# Mutating a nanobody against phosphinothricin acetyltransferase

The starting design was a 123-residue nanobody directed at bacterial phosphinothricin acetyltransferase. Residues are numbered sequentially along each chain, not by an antibody scheme.

Target: MIRNVTLNDAVIITEIYNYYIKNSIATFDEEPVEVVYFESKIKEVTKHFSWYVFEKDNEVLGYAYANSWNTRSAYYKTAEVSVYLKPNIVSRGIGTFLYEKLINELKEQNYHVVIGGISLPNEASVRLHEKFGFQKVAHFKEVGYKFNKWVDVGYWQLTLNNKSK

Starting nanobody: QVQLVESGGGLVQAGGSLRLSCAASGRTDDIARMGWFRQAPGKERESVAAIVLLIGLTHYADSVKGRFTISRDNSKNTVYLQMNSLKPEDTAVYYCAAAEPGSTWDESGYLYWGQGTQVTVSS

Computed backbone of the complex, before any changes:
Amino acid sequence: MIRNVTLNDAVIITEIYNYYIKNSIATFDEEPVEVVYFESKIKEVTKHFSWYVFEKDNEVLGYAYANSWNTRSAYYKTAEVSVYLKPNIVSRGIGTFLYEKLINELKEQNYHVVIGGISLPNEASVRLHEKFGFQKVAHFKEVGYKFNKWVDVGYWQLTLNNKSK
Amino acid sequence: QVQLVESGGGLVQAGGSLRLSCAASGRTDDIARMGWFRQAPGKERESVAAIVLLIGLTHYADSVKGRFTISRDNSKNTVYLQMNSLKPEDTAVYYCAAAEPGSTWDESGYLYWGQGTQVTVSS
């Protein structure tokens, strides 16, 4: 089931994120973070944006949240989205359920643009974004360095059909 | 492969309404967007409306905005085009089309096409 995040979720969210720090290019953070980091981030993000978790049998299996794209005021109608799934869980569309809830909420809040950044390669994340109608709009070559390899980052954009036609 | 079957076309007087349906079958889990196009005799085929299936985000041609409504029923893999306040210039063959994830939003981004259904609006 999809529900709003609580501060008690910070423990499992930290475990999920630290797995990806250690084992993937999905984040460019390289040092594990502490639970207090996510407690603070949840408090800050949820002031203005939604943060959802997918829970089954009292276990959090993934999370997704939105945030501002950039703090400069002219970007106020643009949001960035992020999704992370618990490792080693057989995917049954958990990312799809999370993004369906999150992106529909952004649409109802009259956001104009939603952006997802994806470290490449990541076929699963690309497929998820493109199923929601996102289009690739940028490709930055070799902007990251992790695991002794240069890593590309791509950006996918969805323009919401709000009030501007 | 994806198969698209349109229905609901016909003859209607100006000011009237019609509802078109397009049922998708086959490998439908890889379709991200469906839309309607139309082609009048002697004219190029043009976009009418499109919908992103997962979130219901819609787009419309200016010529039909406010008169036509695209909708979807994901449980039936079906999209609909409700056409109200029909005009003689809406007379065309209407085609259902489907696009895979990541495809462009113009006509070239639609890989799958139905056979078309005739809509005739008499004055």

All structures and binding outcomes here are computational predictions, and none was measured.

The nanobody's CDR2 laid Val52, Leu54 and Ile55 against target Phe132, a helical residue, while its Leu57 and Thr58 reached the loop around target Asn161. Ala32 in CDR1 met target Lys131. In CDR3, Pro101 rested on target Glu130 and Lys131, and Ser103 and Trp105 contacted the strand residue Gln135. Each mutant was built from and compared with the reference, meaning the best design so far, initially this one.

## P101K+W105Y

In CDR3, Pro101 lay against target Glu130 and Lys131, and Trp105 against target Gln135. The modelled interface deteriorated sharply, leaving no reliable pose. Losing proline's rigidity or tryptophan's broad ring could each have been responsible.

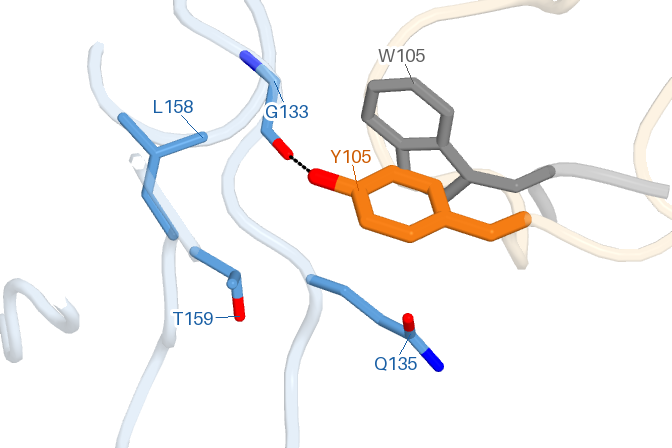
W105Y near target Gly133, Gln135 and Thr159, with the old side chain gray, the new one orange and target residues blue. Here and below, any dashes link polar atoms that lie close in one sampled model; some don't hold up in repeat predictions, and the text doesn't count them.

## D29P

Asp29 in CDR1 only grazed target Lys131. Predicted affinity was essentially unchanged, and the mutation was not kept. Pro29 made no lasting contact, although the nanobody's His59 gained a hydrogen bond to the backbone of target Thr159. Position 29 was probably too peripheral to matter much.

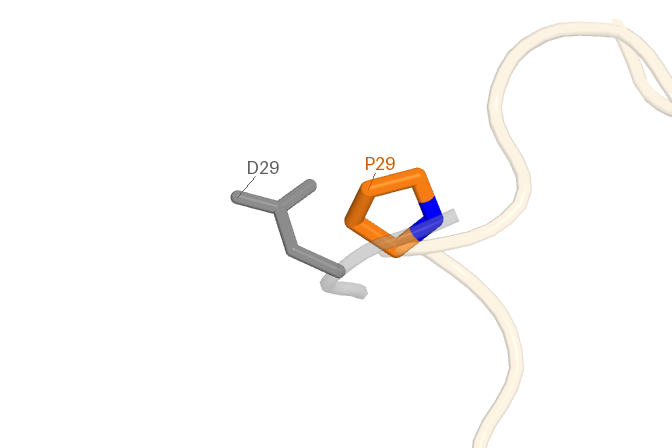
D29P, with no target residue close enough to draw.

## R33E+I55V+L57R+W105V

Ile55 contacted target Asn104, Lys107 and Phe132, and Leu57 met target Leu158, Leu160 and Asn161. Trp105 covered target Gln135, which Arg33 merely brushed. The combination was predicted to impair binding severely and could not be placed with confidence. Shrinking two hydrophobic side chains while putting a charge beside the target's leucines may have removed too much packing.

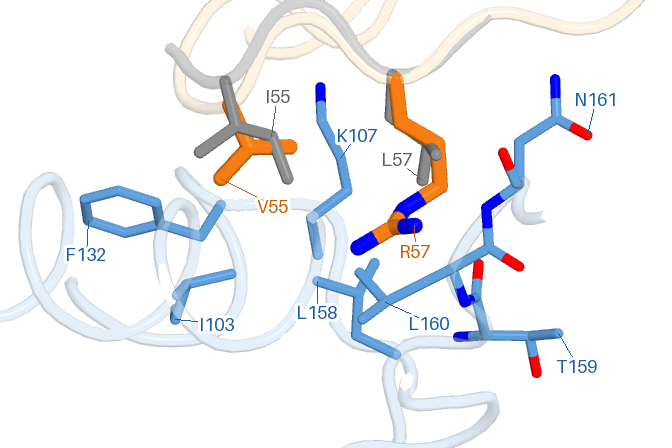
I55V and L57R laid onto the reference pose, near target Lys107, Phe132, Leu158 and Leu160.

## L54A+P101A+T104S+E107N

Leu54 sat on target Lys131 and Phe132, and Pro101 on target Glu130 and Lys131. Thr104 skimmed target Gln135, while Glu107 had no steady partner. Predicted affinity fell steeply, with no dependable pose. The two alanines plausibly left too little surface against the target helix.

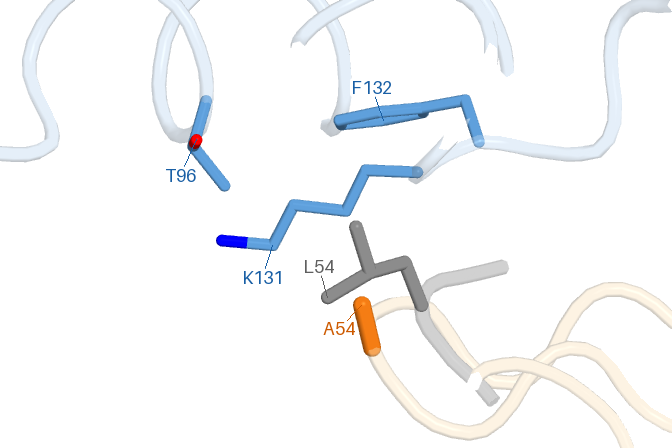
L54A near target Thr96, Lys131 and Phe132.

## L54T+I55F+H59L+G102H

Leu54 and Ile55 shared target Phe132. His59 lightly touched target Asn161, as Gly102 did target Glu130, Phe134 and Gln135. This set was computed to be strongly unfavorable, and its placement was uncertain. A polar threonine and a bulky phenylalanine may have spoiled the fit around target Phe132.

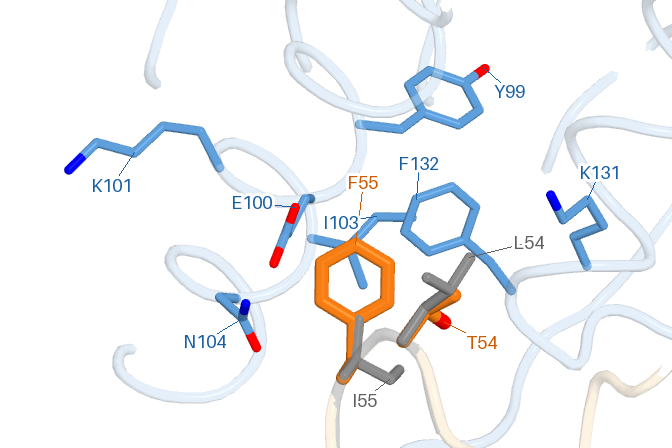
I55F and L54T laid onto the reference pose, near target Ile103, Asn104, Lys131 and Phe132.

## V52T+G56S+P101L+T104S

Val52 rested on target Phe132 and Pro101 on target Glu130 and Lys131, while Gly56 and Thr104 just reached target Lys107 and Gln135, respectively. These changes were expected to hurt considerably, and no convincing complex emerged. Threonine resembles valine in shape, but its hydroxyl may suit a nonpolar contact poorly, and losing proline could also have loosened CDR3.

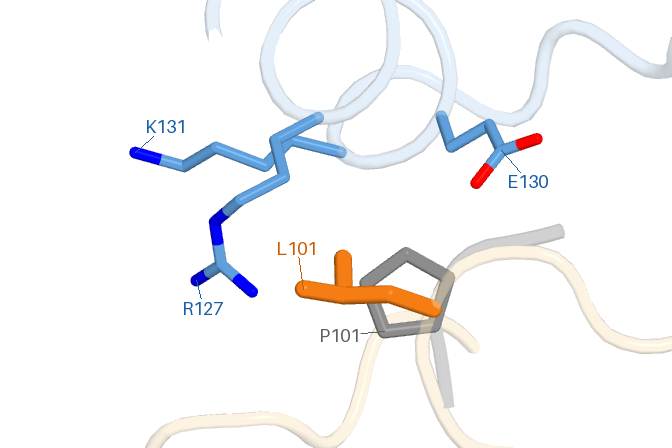
P101L near target Arg127, Glu130 and Lys131.

## R33Y+G102L

Arg33 and Gly102 both made glancing contact with target Gln135, and Gly102 also with target Glu130 and Phe134. Predicted affinity decreased greatly, with no trustworthy pose. Such light contacts do not explain the loss, though glycine may permit a backbone shape that leucine disfavors.

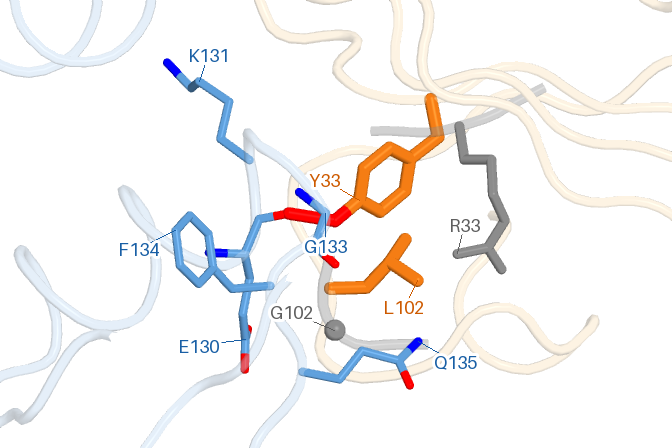
R33Y and G102L near target Glu130, Gly133, Phe134 and Gln135.

## L54F+I55D

Both original CDR2 residues leaned on target Phe132, with Leu54 also meeting target Lys131 and Ile55 meeting target Asn104 and Lys107. The modelled interface deteriorated badly and lacked a credible pose. Burying aspartate against an aromatic ring is usually costly, and the new phenylalanine may have been too large.

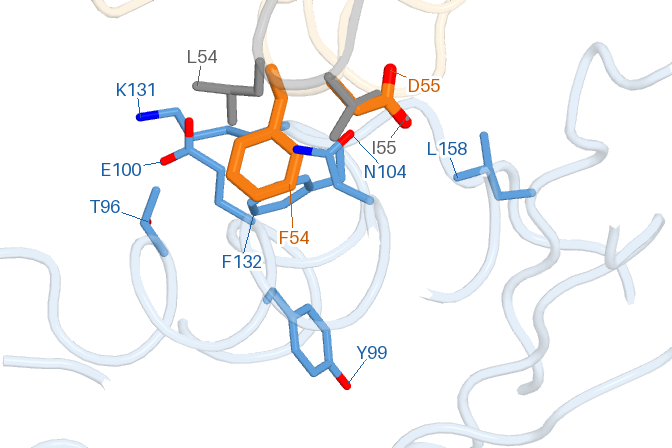
I55D and L54F laid onto the reference pose, near target Glu100, Asn104, Lys131 and Phe132.

## A32Y+V52T+P101Y+G102R

Ala32 touched target Lys131 and Val52 touched target Phe132, while Pro101 and, faintly, Gly102 met target Glu130. The mutations were computed to be highly unfavorable, leaving the pose unresolved. Putting three large side chains in place of small ones may have crowded the target helix.

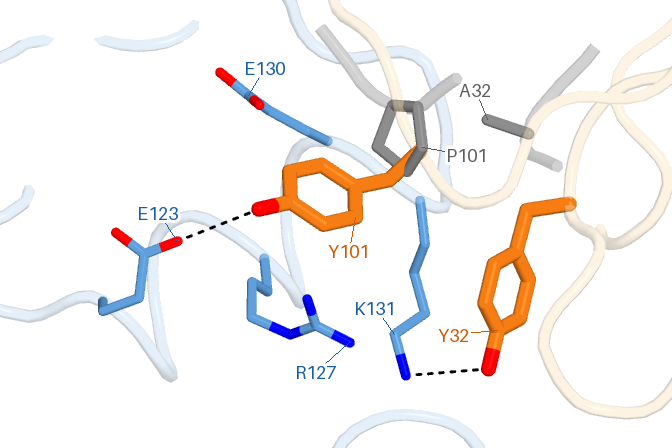
P101Y and A32Y near target Arg127, Glu130 and Lys131.

## V52I+I55A+P101E+T104R

Val52 and Ile55 flanked target Phe132, Pro101 lay on target Glu130 and Lys131, and Thr104 brushed target Gln135. Predicted binding was heavily impaired, and no firm placement was found. Ala55 presumably gave up packing, and Glu101 may have been repelled by target Glu130.

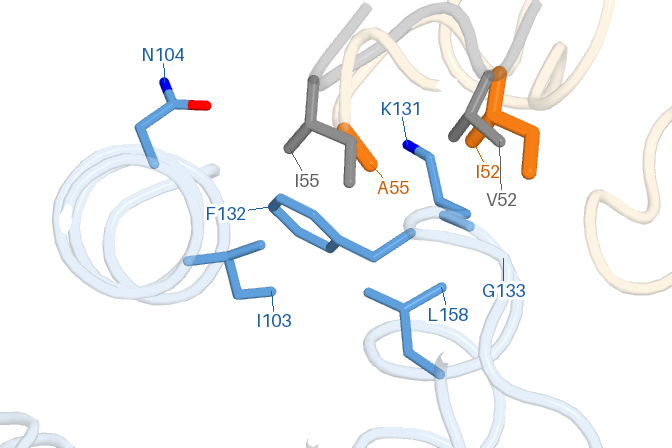
I55A and V52I near target Ile103, Asn104, Phe132 and Gly133.

## L54I

Leu54 in CDR2 packed against target Lys131 and Phe132. Predicted affinity increased, and this mutant became the reference.

Ile54 kept both partners and also reached target Thr96. The nanobody's Thr104 settled against target Gln135, and its Trp105 hydrogen-bonded to the backbone of target Gly133. Meanwhile, Ala32 and Pro101 lost their packing on target Lys131, and Ser103 lost its bond to target Gln135. Isoleucine has leucine's size and hydrophobicity but branches nearer the backbone, so a better shape match is the likely explanation.

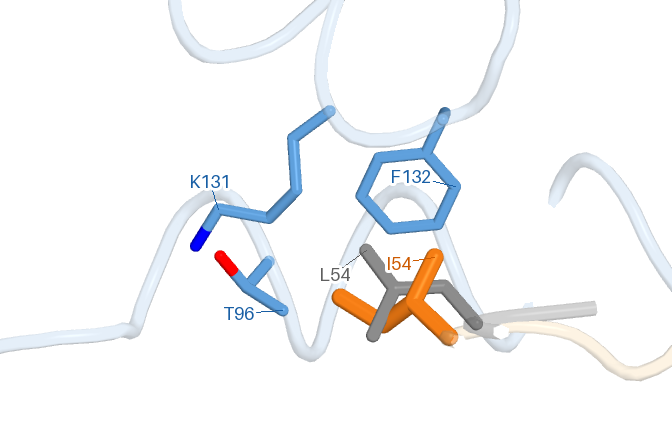
L54I near target Thr96, Lys131 and Phe132.

## I55Q+P101Y

In this reference, Ile55 nestled against target Ile103, Asn104 and Phe132, and Pro101 against target Glu130. The pair was expected to hurt substantially and yielded no reliable pose. A polar amide may suit that largely hydrophobic patch poorly, although the tyrosine could equally be at fault.

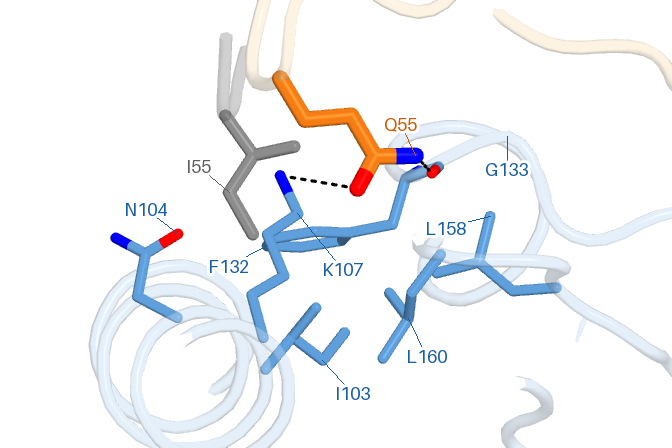
I55Q near target Ile103, Asn104, Lys107 and Phe132.

## L57I+T104S

Leu57 in CDR2 contacted target Lys107, Leu158 and Leu160, while Thr104 in CDR3 rested on target Gln135. The modelled interface improved, and both mutations were carried forward.

Ile57 retained target Lys107 and Leu160 but released Leu158, and Ser104 only skimmed target Gln135. The nanobody's Lys65 also lost contact with target Lys163. These losses do not explain the gain, and neither mutation can be credited alone.

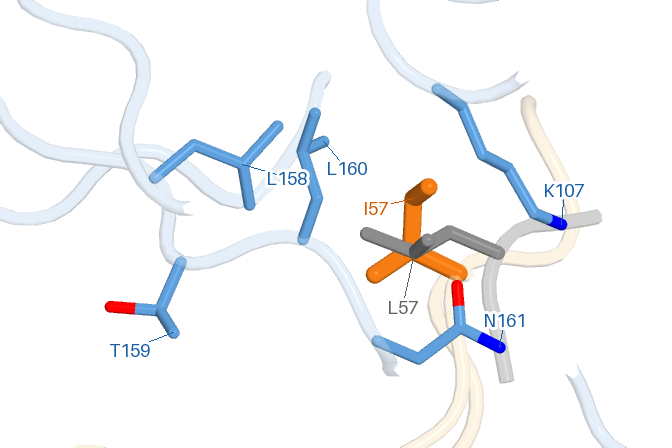
L57I near target Lys107, Leu158 and Leu160.

## P101A+G102R

Pro101 sat on target Glu130, which Gly102 lightly touched along with target Phe134 and Gln135. Predicted affinity decreased, so the reference stayed.

The pose shifted. Ala101 met target Lys131, while Arg102 formed salt bridges with target Glu123 and Glu130 and packed on target Val126 and Arg127. Ile55 gained a backbone hydrogen bond to target Lys107 but left target Asn104. Trp105 packed on target Gly133 and Gln135, but both it and His59 lost hydrogen bonds to the target backbone. The new salt bridges apparently did not repay the rearrangement.

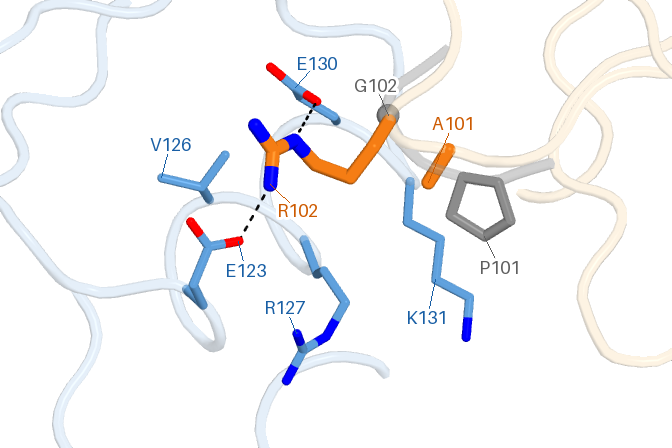
G102R and P101A near target Glu123, Glu130 and Lys131, with the old nanobody laid onto the new pose.

## V52L+I54V+S103P+S104V

Val52 lay on target Phe132 and Gly133, Ile54 lay on target Lys131 and Phe132, and both serines grazed target Gln135. The set was predicted to impair binding drastically, with no clear pose. Resizing the CDR2 pair may have upset its fit, or the new proline may have distorted CDR3.

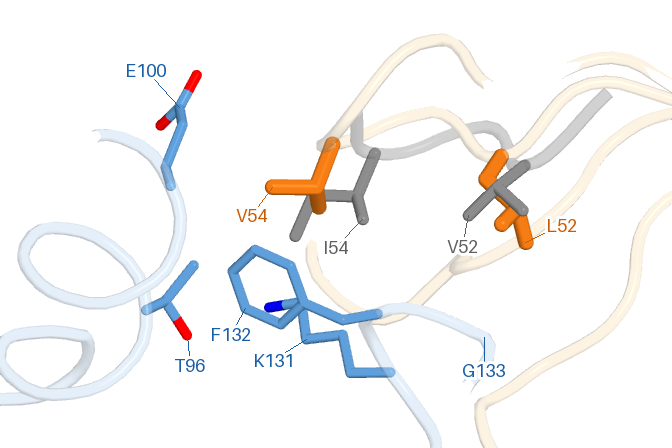
I54V and V52L near target Thr96, Lys131, Phe132 and Gly133.

## G56D+T58L+S103K+Y110E

Gly56 barely reached target Lys107, and Ser103 barely reached target Gln135. Thr58 and Tyr110 had no steady partners. The combination was computed to be favorable and became the reference.

Leu58 hydrogen-bonded through its backbone to target Asn161 and the backbone of Asn162, and the Lys103 backbone bonded to target Gln135. Asp56 only brushed target Lys107 and Asn161, and Glu110 made no lasting contact. Arg33 took over from Trp105 in bonding to the backbone of target Gly133, and Ile55 gained a backbone bond to target Lys107. The benefit may therefore reflect loop positioning, though no single mutation was isolated.

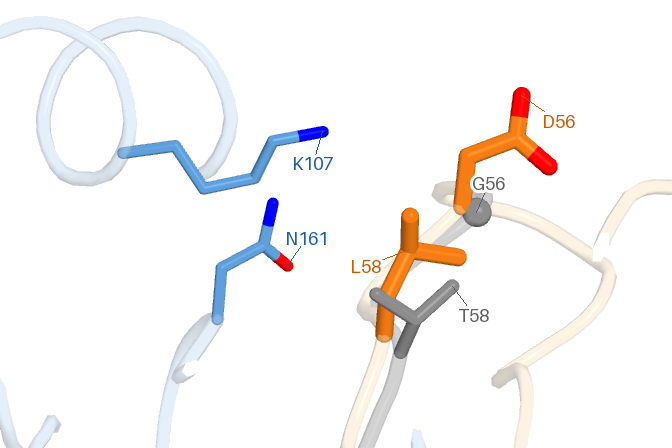
T58L and G56D near target Lys107 and Asn161.

## The final design

The best design carried L54I+G56D+L57I+T58L+S103K+T104S+Y110E. Its interface was modelled with confidence, and its predicted binding was far better than the start's.

Final nanobody: QVQLVESGGGLVQAGGSLRLSCAASGRTDDIARMGWFRQAPGKERESVAAIVLIIDILHYADSVKGRFTISRDNSKNTVYLQMNSLKPEDTAVYYCAAAEPGKSWDESGELYWGQGTQVTVSS

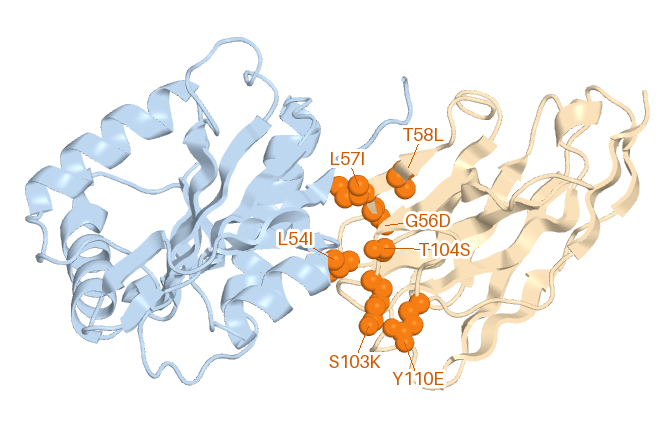
The final complex, with the target pale blue, the nanobody pale orange and the mutated side chains as orange spheres.

## What this target wants from a binder

The predictions favored a compact aliphatic CDR2, with Val52, Ile54 and Ile55 around target Phe132 and Ile57 against target Lys107 and Leu160. Only the benefit of Ile54 was isolated.

Beside this cluster, they favored hydrogen bonds involving backbone atoms: nanobody Leu58, His59 and framework Tyr60 with the target's Thr159 to Asn162 stretch, Arg33 with target Gly133, and Lys103 with target Gln135. Pro101 supplied packing on target Glu130.

The predictions argued against polar, charged or aromatic replacements in the hydrophobic cluster, against resizing its side chains, and against replacing Pro101 or Gly102. Those changes always came in combinations, so the individual culprits remain uncertain. New charges were accommodated at the lightly engaged or non-contacting positions 56, 103 and 110, whereas added salt bridges did not help when the pose shifted with them.